# Substitutions in a minibinder against a Streptomyces DUF4145 domain-containing protein

Target sequence: MTEARERIGNNILATCGTCDQVVMAVVEGVLVEGTASKGFPTLLQLARCLKCGDGLLAIEEDYGKGWDGNPATVWPNTQRSLSWLIPEILRKQHEEAHRCFSVKAYTATVVMVRRALEGVCSDQGIDNRGPLMRRLEQLKESGKIDGRLLEWSQALRLLGNEGAHFSEKMVTEDDAADALALAEALMDYLYVYSAQFEKFKQRRAQG

Starting binder, 70 residues: MRRSAEDALDISFTVDDYEVFFRVDADYVSNPDDAVEYILEFIKLVLKHKGKFDEKLFRKFVEEVRKEIS

Structure prediction before any mutation:
Amino acid sequence: MTEARERIGNNILATCGTCDQVVMAVVEGVLVEGTASKGFPTLLQLARCLKCGDGLLAIEEDYGKGWDGNPATVWPNTQRSLSWLIPEILRKQHEEAHRCFSVKAYTATVVMVRRALEGVCSDQGIDNRGPLMRRLEQLKESGKIDGRLLEWSQALRLLGNEGAHFSEKMVTEDDAADALALAEALMDYLYVYSAQFEKFKQRRAQG
Amino acid sequence: MRRSAEDALDISFTVDDYEVFFRVDADYVSNPDDAVEYILEFIKLVLKHKGKFDEKLFRKFVEEVRKEIS
């Protein structure tokens, strides 16, 4: 219990919600909730990510042998928090990709992004014919996405076979982050922003 | 380069079953309202996460933080 003060100035290993990765973070403040509440004592740590400088809140619990040493980030929410308007199975596939990213498994991240995008195409009625890039082209041809989203997809060669196969070049953090951003942009466009834009147009047509 | 701790103010207090410890560096000491807001946002975030945010409880934290910073 009294060692909570000693945490200040020390580093912890925790997920940064902004970086969406496990990072070292320096503790700036702590709050201990004791046993008067009918749970285990908890240690809440406000820490600053040493990679990006943003704050995070991480929790540890004492199950009877002291703090468990496994700080779990509870704030901020990760960028993998997708709108409920996106079908649950697609949200879960995207969450898996983010888990790979959070542990710096970048090749696996890109493989999982490809799987999530295949699910998007299937949910949008595109038959499972040929490579993912062909299916994304069909999505544009059907009018479901515009040409700029398709160009973005094409610029990320990692969505082809290169991300799933051995290569002289390793998938970088930036490559994996770009793939995740594209997947999120496509899902938001198809399920969320299109619906919001139609509501905006309807309001304007009434005025 | 990390700054030395001698330019910092260590804050500690207890409200009900909560113990709070914080280090406020020299930049916050020069701007006490910013330090108060920073610490209170942390506390508010914790209480909301725990599902225990209450106006009377939070006001106790406000009083303690302002006492420590003023």

The site centres on a β-strand of the target, E28 to E33. Binder strand 2 pairs with it through backbone hydrogen bonds, while binder helix 2 lies across the adjoining hydrophobic face, which includes target L31, L44, L46 and L57. Target E28 and R48 border this face at one end, and E33 and the G34 to A36 loop at the other. All structures and outcomes here come from computation, and none has been measured.

Each variant starts from the running best, and substituted positions always belong to the binder.

## Helix 2 and the face of the target sheet

The first variant changes V to A at position 46 and K to R at position 67, and it ranks better. Binder V46 touches target L31, L44 and L57, whereas alanine keeps only L44. However, binder I43 now reaches target L31, and binder K50 rests against target T42 and L44, so a smaller residue may let the helix settle. Position 67 has no lasting contact either way, though its contribution cannot be separated. Both substitutions carry forward.

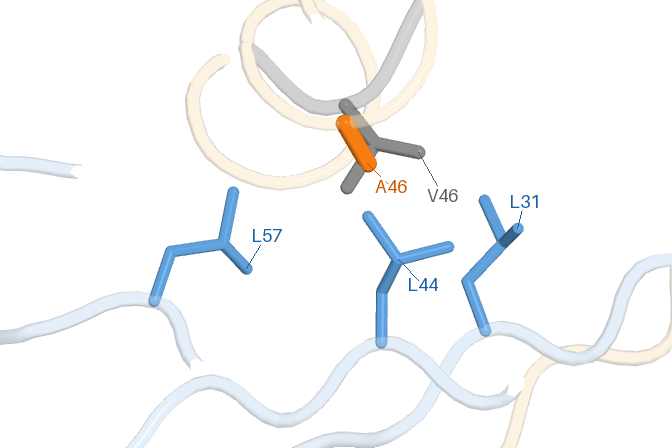
V to A at position 46 beside target L31, L44 and L57, with the old side chain gray, the new one orange and target residues blue. Each close-up shows one of several predicted models, with close polar atoms joined by dashes; some don't hold up in repeat predictions, and the text doesn't count them.

With F to Y at position 42 and I to M at position 43, the modelled interface deteriorates sharply. Binder F42 spans target G29, V30, L31, L46 and L57, but tyrosine meets only L46 and W75. Methionine also loses the isoleucine's contact with target L31. A hydroxyl may be costly on this nonpolar surface, but either substitution could be responsible.

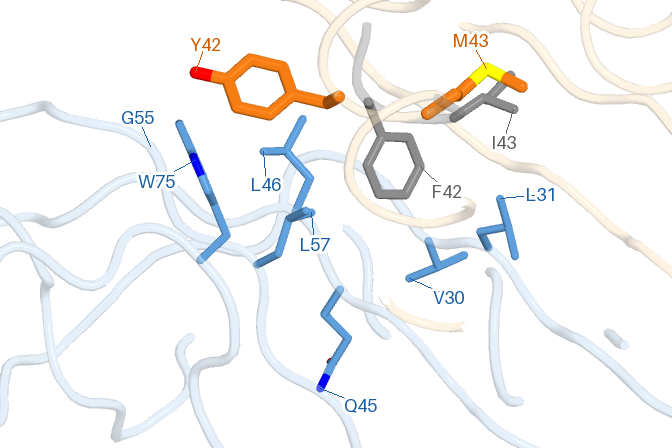
F to Y at position 42 and I to M at position 43, near target L31, L46, L57 and W75.

Changing Y to E at position 28 and L to V at position 45 ranks worse. Binder Y28 lies against target R48, while its replacement puts a negative charge near the target's own E28, suggesting repulsion. Valine still touches target W75, but helix 2 loses packing against target G29 and L44.

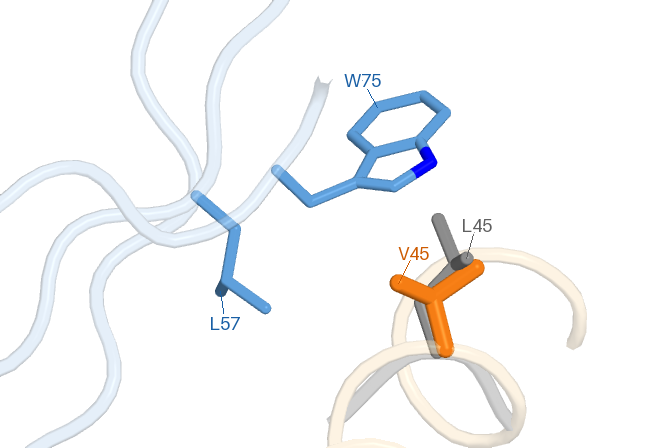
L to V at position 45, with target L57 and W75.

The pairing of F to E at position 22 with L to S at position 45 ranks far worse. In the running best, binder F22 covers target E28, G29 and L46, and binder L45 meets target W75. The variant cannot be placed reliably, so the loss of hydrophobic packing is only a plausible explanation.

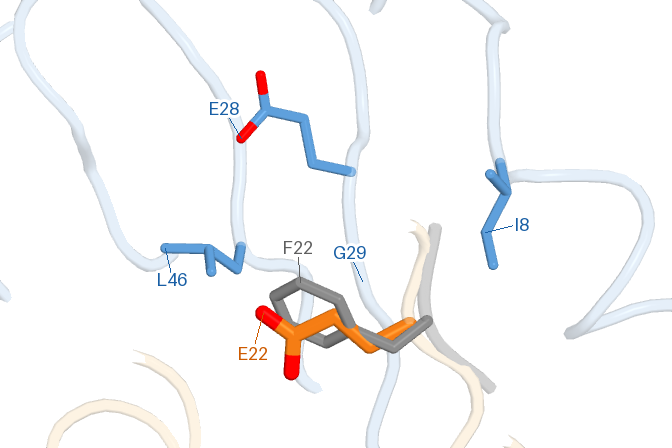
F to E at position 22, with target I8, E28, G29 and L46.

Next come V to A at position 20 and F to V at position 42, and the result is expected to be a weaker binder. Alanine only grazes target V30 and L31, and binder V42 keeps just target L46. Binder Y38 also loses its hydrogen bonds to target E28 and R48. Despite new contacts elsewhere, the smaller residues probably leave the centre underfilled.

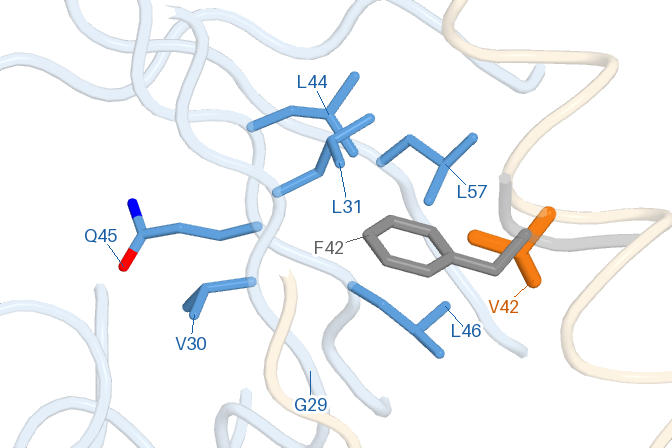
F to V at position 42, with target G29, V30, L31, L46 and L57.

## The paired strand and its neighbours

A variant with F to L at position 21 and F to I at position 42 ranks far worse. Binder L21 keeps its backbone bond to target V30 and its contact with R5, but no longer packs against A4 or V30. Isoleucine reaches target L46 and L57 while missing G29 to L31, and binder Y38 again loses its hydrogen bonds. Branched side chains seem to cover these surfaces less well than flat rings.

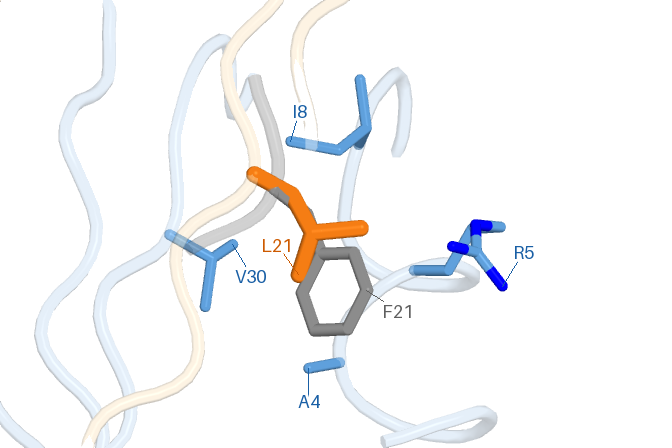
F to L at position 21, with target A4, R5, I8 and V30.

Substituting F to H at position 21 and F to Y at position 22 leaves the ranking about the same. Both new rings keep the old contacts, and histidine adds target I8, while binder I43 slips off target L31. These positions apparently tolerate more polar rings, but neither substitution is kept.

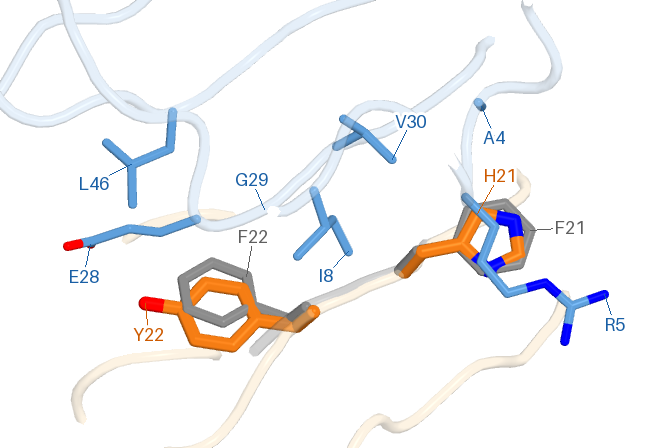
F to H at position 21 and F to Y at position 22, near target A4, R5, I8, E28 to V30 and L46.

With E to F at position 19 and F to S at position 22, the modelled interface deteriorates. Binder F19 retains the backbone bond to target V32 and adds packing with M1 and G34, although binder D17 stops packing against that glycine. Serine hydrogen-bonds to the backbone of target E28 but gives up the ring's coverage of E28, G29 and L46, a loss that may outweigh the gains.

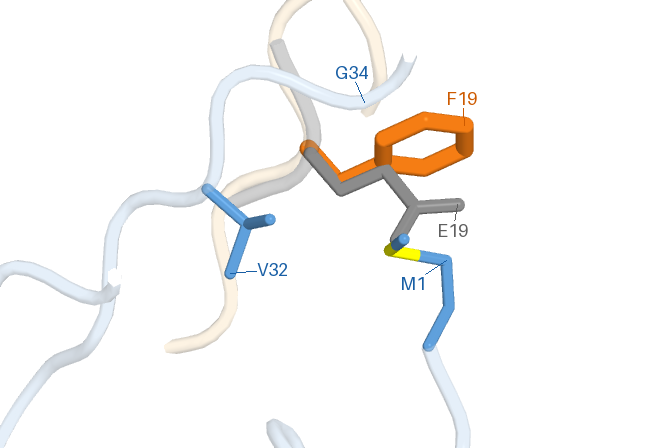
E to F at position 19, with target M1, V32 and G34.

Combining F to E at position 22 with R to K at position 23 ranks far worse. Lysine preserves the arginine's contacts with target I8 and the E28 backbone. Glutamate touches only target G29, and binder Y38 loses its bond to target R48. The likelier cause is position 22, where an acid replaces a ring beside the acidic target E28.

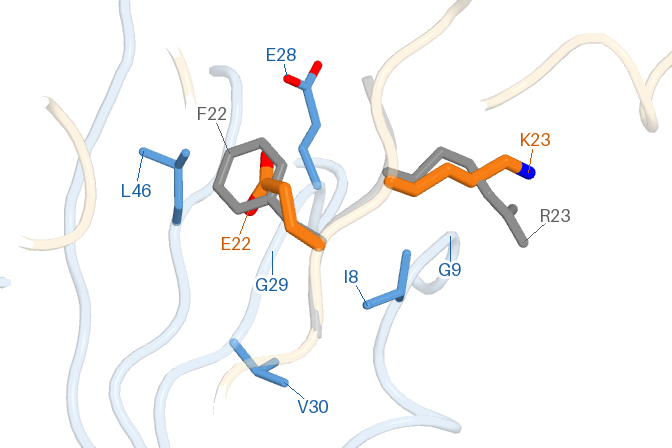
F to E at position 22 and R to K at position 23, near target I8, E28, G29 and L46.

Making F to L at position 21 and F to L at position 42 is expected to give a much weaker binder. Binder L21 holds target R5 and V30 but loses A4, and binder L42 touches only target L46. Hydrophobicity alone appears insufficient for at least one of these positions.

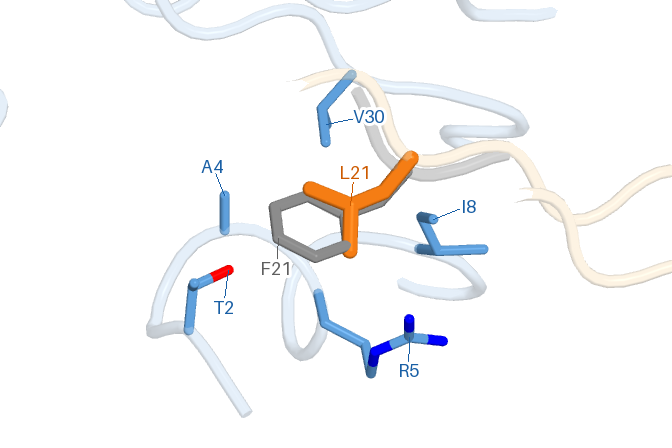
F to L at position 21, with target T2, A4, R5, I8 and V30.

The variant carrying D to N at position 17 and R to Y at position 23 ranks worse. Asparagine keeps the backbone pairing with target G34, but loses the aspartate's packing and side-chain hydrogen bonds at G34 and A36. Tyrosine reproduces the arginine's contacts, and binder D10 gains a salt bridge to target R5. A carboxylate may suit the loop's backbone NH groups better, though that effect is not isolated.

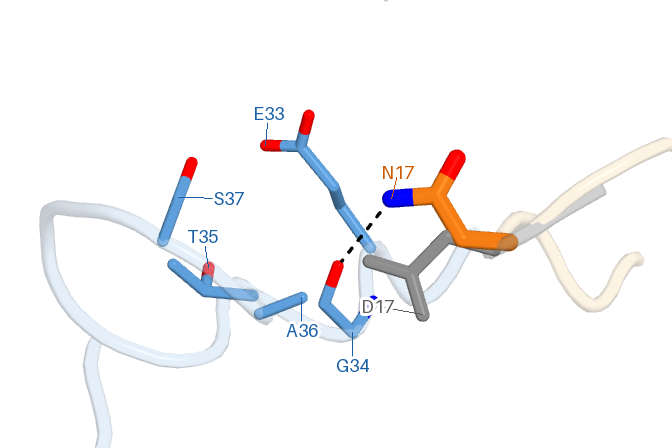
D to N at position 17, beside target E33 to S37.

After F to Y at position 21 and I to Y at position 43, the modelled interface deteriorates greatly. Binder Y21 retains target A4, R5 and V30, and binder Y43 still touches target L31. That leucine gains contact with binder F61 but loses binder F42. The bulkier residue at 43 may disturb the central packing, although the contacts hardly explain so large a drop.

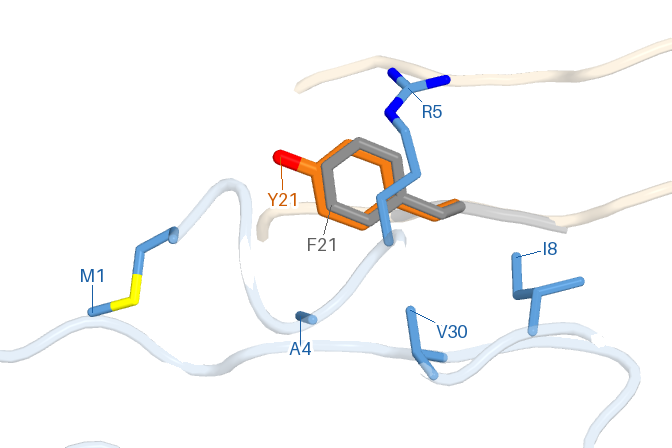
F to Y at position 21, with target M1, A4, R5, I8 and V30.

## The flanks of the site

With F to Y at position 21 and K to R at position 50, the modelled interface improves. Tyrosine makes the same contacts as phenylalanine. Arginine loses the lysine's hydrogen bond to target T42 but keeps the E33 salt bridge, adds another to E61, and extends its packing to E33 and I59. Its broad guanidinium group plausibly suits this acidic patch, though the gain belongs to the pair, and both carry forward. The result also points to binder Y43 as the previous variant's problem.

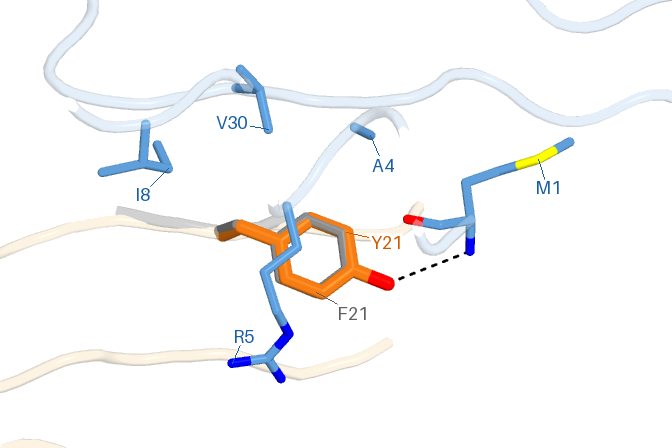
F to Y at position 21, near target M1, A4, R5, I8 and V30.

Changing A to Y at position 8 and P to E at position 32 makes no appreciable difference to the ranking. Neither position engages the target consistently, before or after. Binder S12 loses its hydrogen bond to target R5 at little apparent cost, and the running best stays.

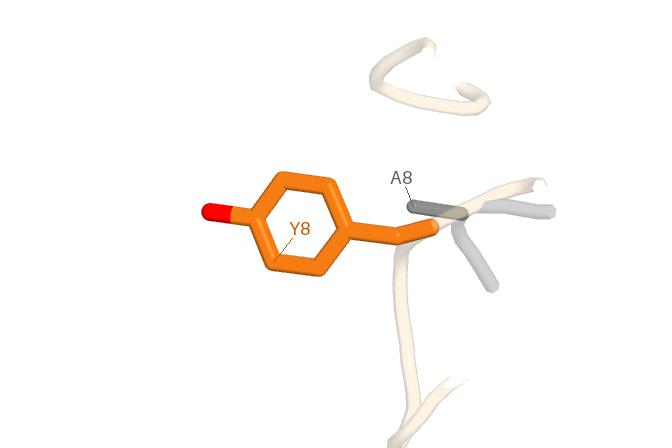
A to Y at position 8, with no target residue near enough to draw.

A variant with R to A at position 2 and D to F at position 10 ranks about level. Position 2 remains without a steady contact. Binder F10 gains packing against target R5 and I8, while the bond from binder S12 to target R5 disappears. Extra contact at this edge brings no evident net benefit, and neither substitution is kept.

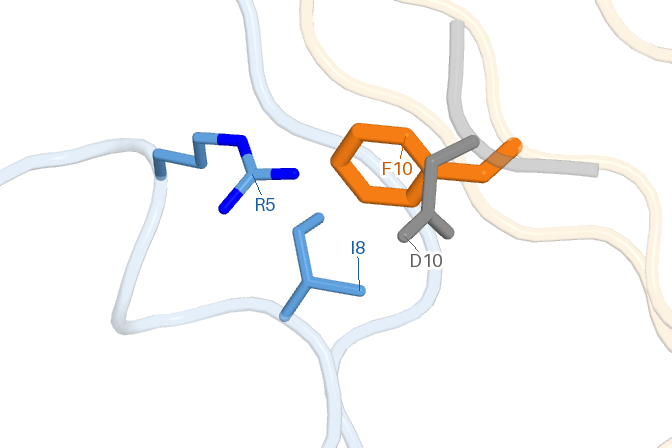
D to F at position 10, with target R5 and I8.

## Around target L31 and E33

Introducing V to I at position 20 and A to L at position 46 ranks far worse. Binder V20 rests on target L31, and binder A46 only brushes target L31, L44 and L57. That light contact might look like spare room, yet enlarging both residues leaves no dependable binding geometry. Crowding is a reasonable guess, with no new contacts to confirm it.

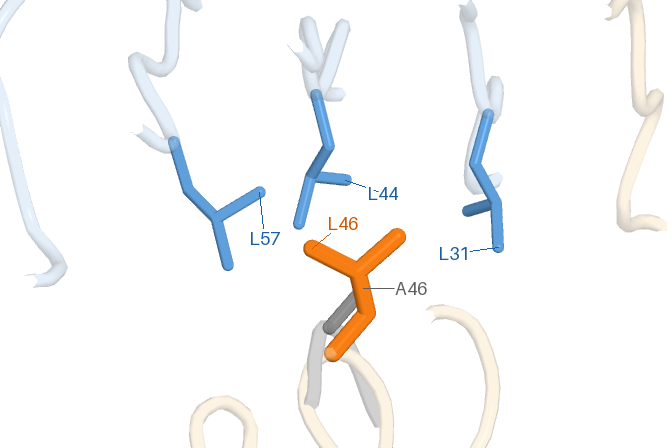
A to L at position 46, with target L31, L44 and L57.

The combination of Y to Q at position 18 and F to L at position 42 is expected to bind much more weakly. Binder Y18 normally lies against target L31 and E33 and hydrogen-bonds to E33, while binder F42 covers the centre. The variant's placement is too uncertain to read contacts from, but removing both rings probably strips packing from target L31.

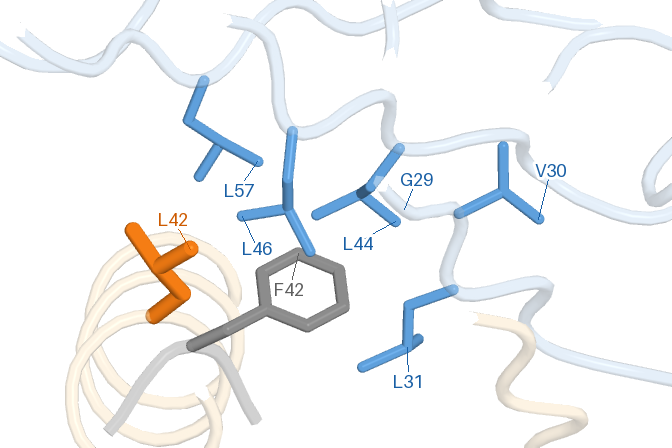
F to L at position 42, with target G29 to L31, L44, L46 and L57.

With F to K at position 42 and R to K at position 50, the modelled interface deteriorates severely. Binder K42 touches only target L46 and brings a charge onto the hydrophobic face. Binder K50 keeps the salt bridge to target E33 and regains the T42 hydrogen bond, but loses E61 and I59. Since lysine at 50 serves in earlier running bests, position 42 probably accounts for more of the drop.

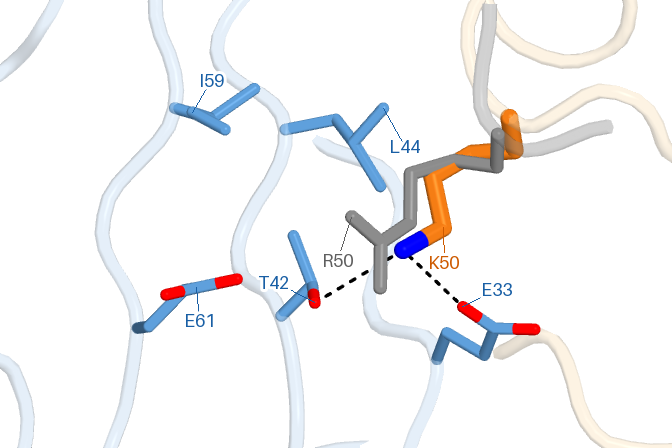
R to K at position 50, with target E33, T42, L44, I59 and E61.

## The whole interface

The overall best ranks far better than the start. It carries F to Y at position 21, V to A at position 46, K to R at position 50 and K to R at position 67, and its interface is predicted with confidence.

Final binder: MRRSAEDALDISFTVDDYEVYFRVDADYVSNPDDAVEYILEFIKLALKHRGKFDEKLFRKFVEEVRREIS

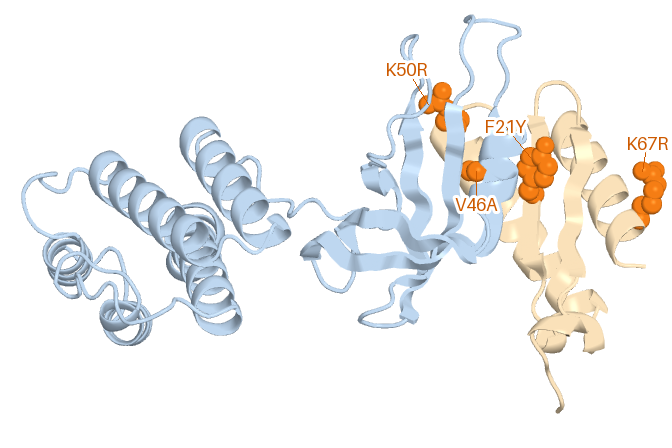
The final complex, with the target pale blue, the binder pale orange and side chains that differ from the start as orange spheres.

Because substitutions come in pairs, preferences at single positions remain inferences. The predictions favor a binder strand that pairs with target V32, V30 and E28 through positions 19, 21 and 23, with rings at 21 and 22 and aspartate at 17 against the target loop. Over the hydrophobic face they most consistently favor phenylalanine at 42, since every variant replacing it ranks worse, even with tyrosine. They also favor retaining binder Y18, V20, Y38, I43 and L45 around it, with a small residue at 46 and arginine at 50 to reach target E33 and E61.

The predictions argue against charged or smaller residues at 22 and 42, added bulk around target L31 from positions 20, 43 and 46, and acidic side chains near target E28.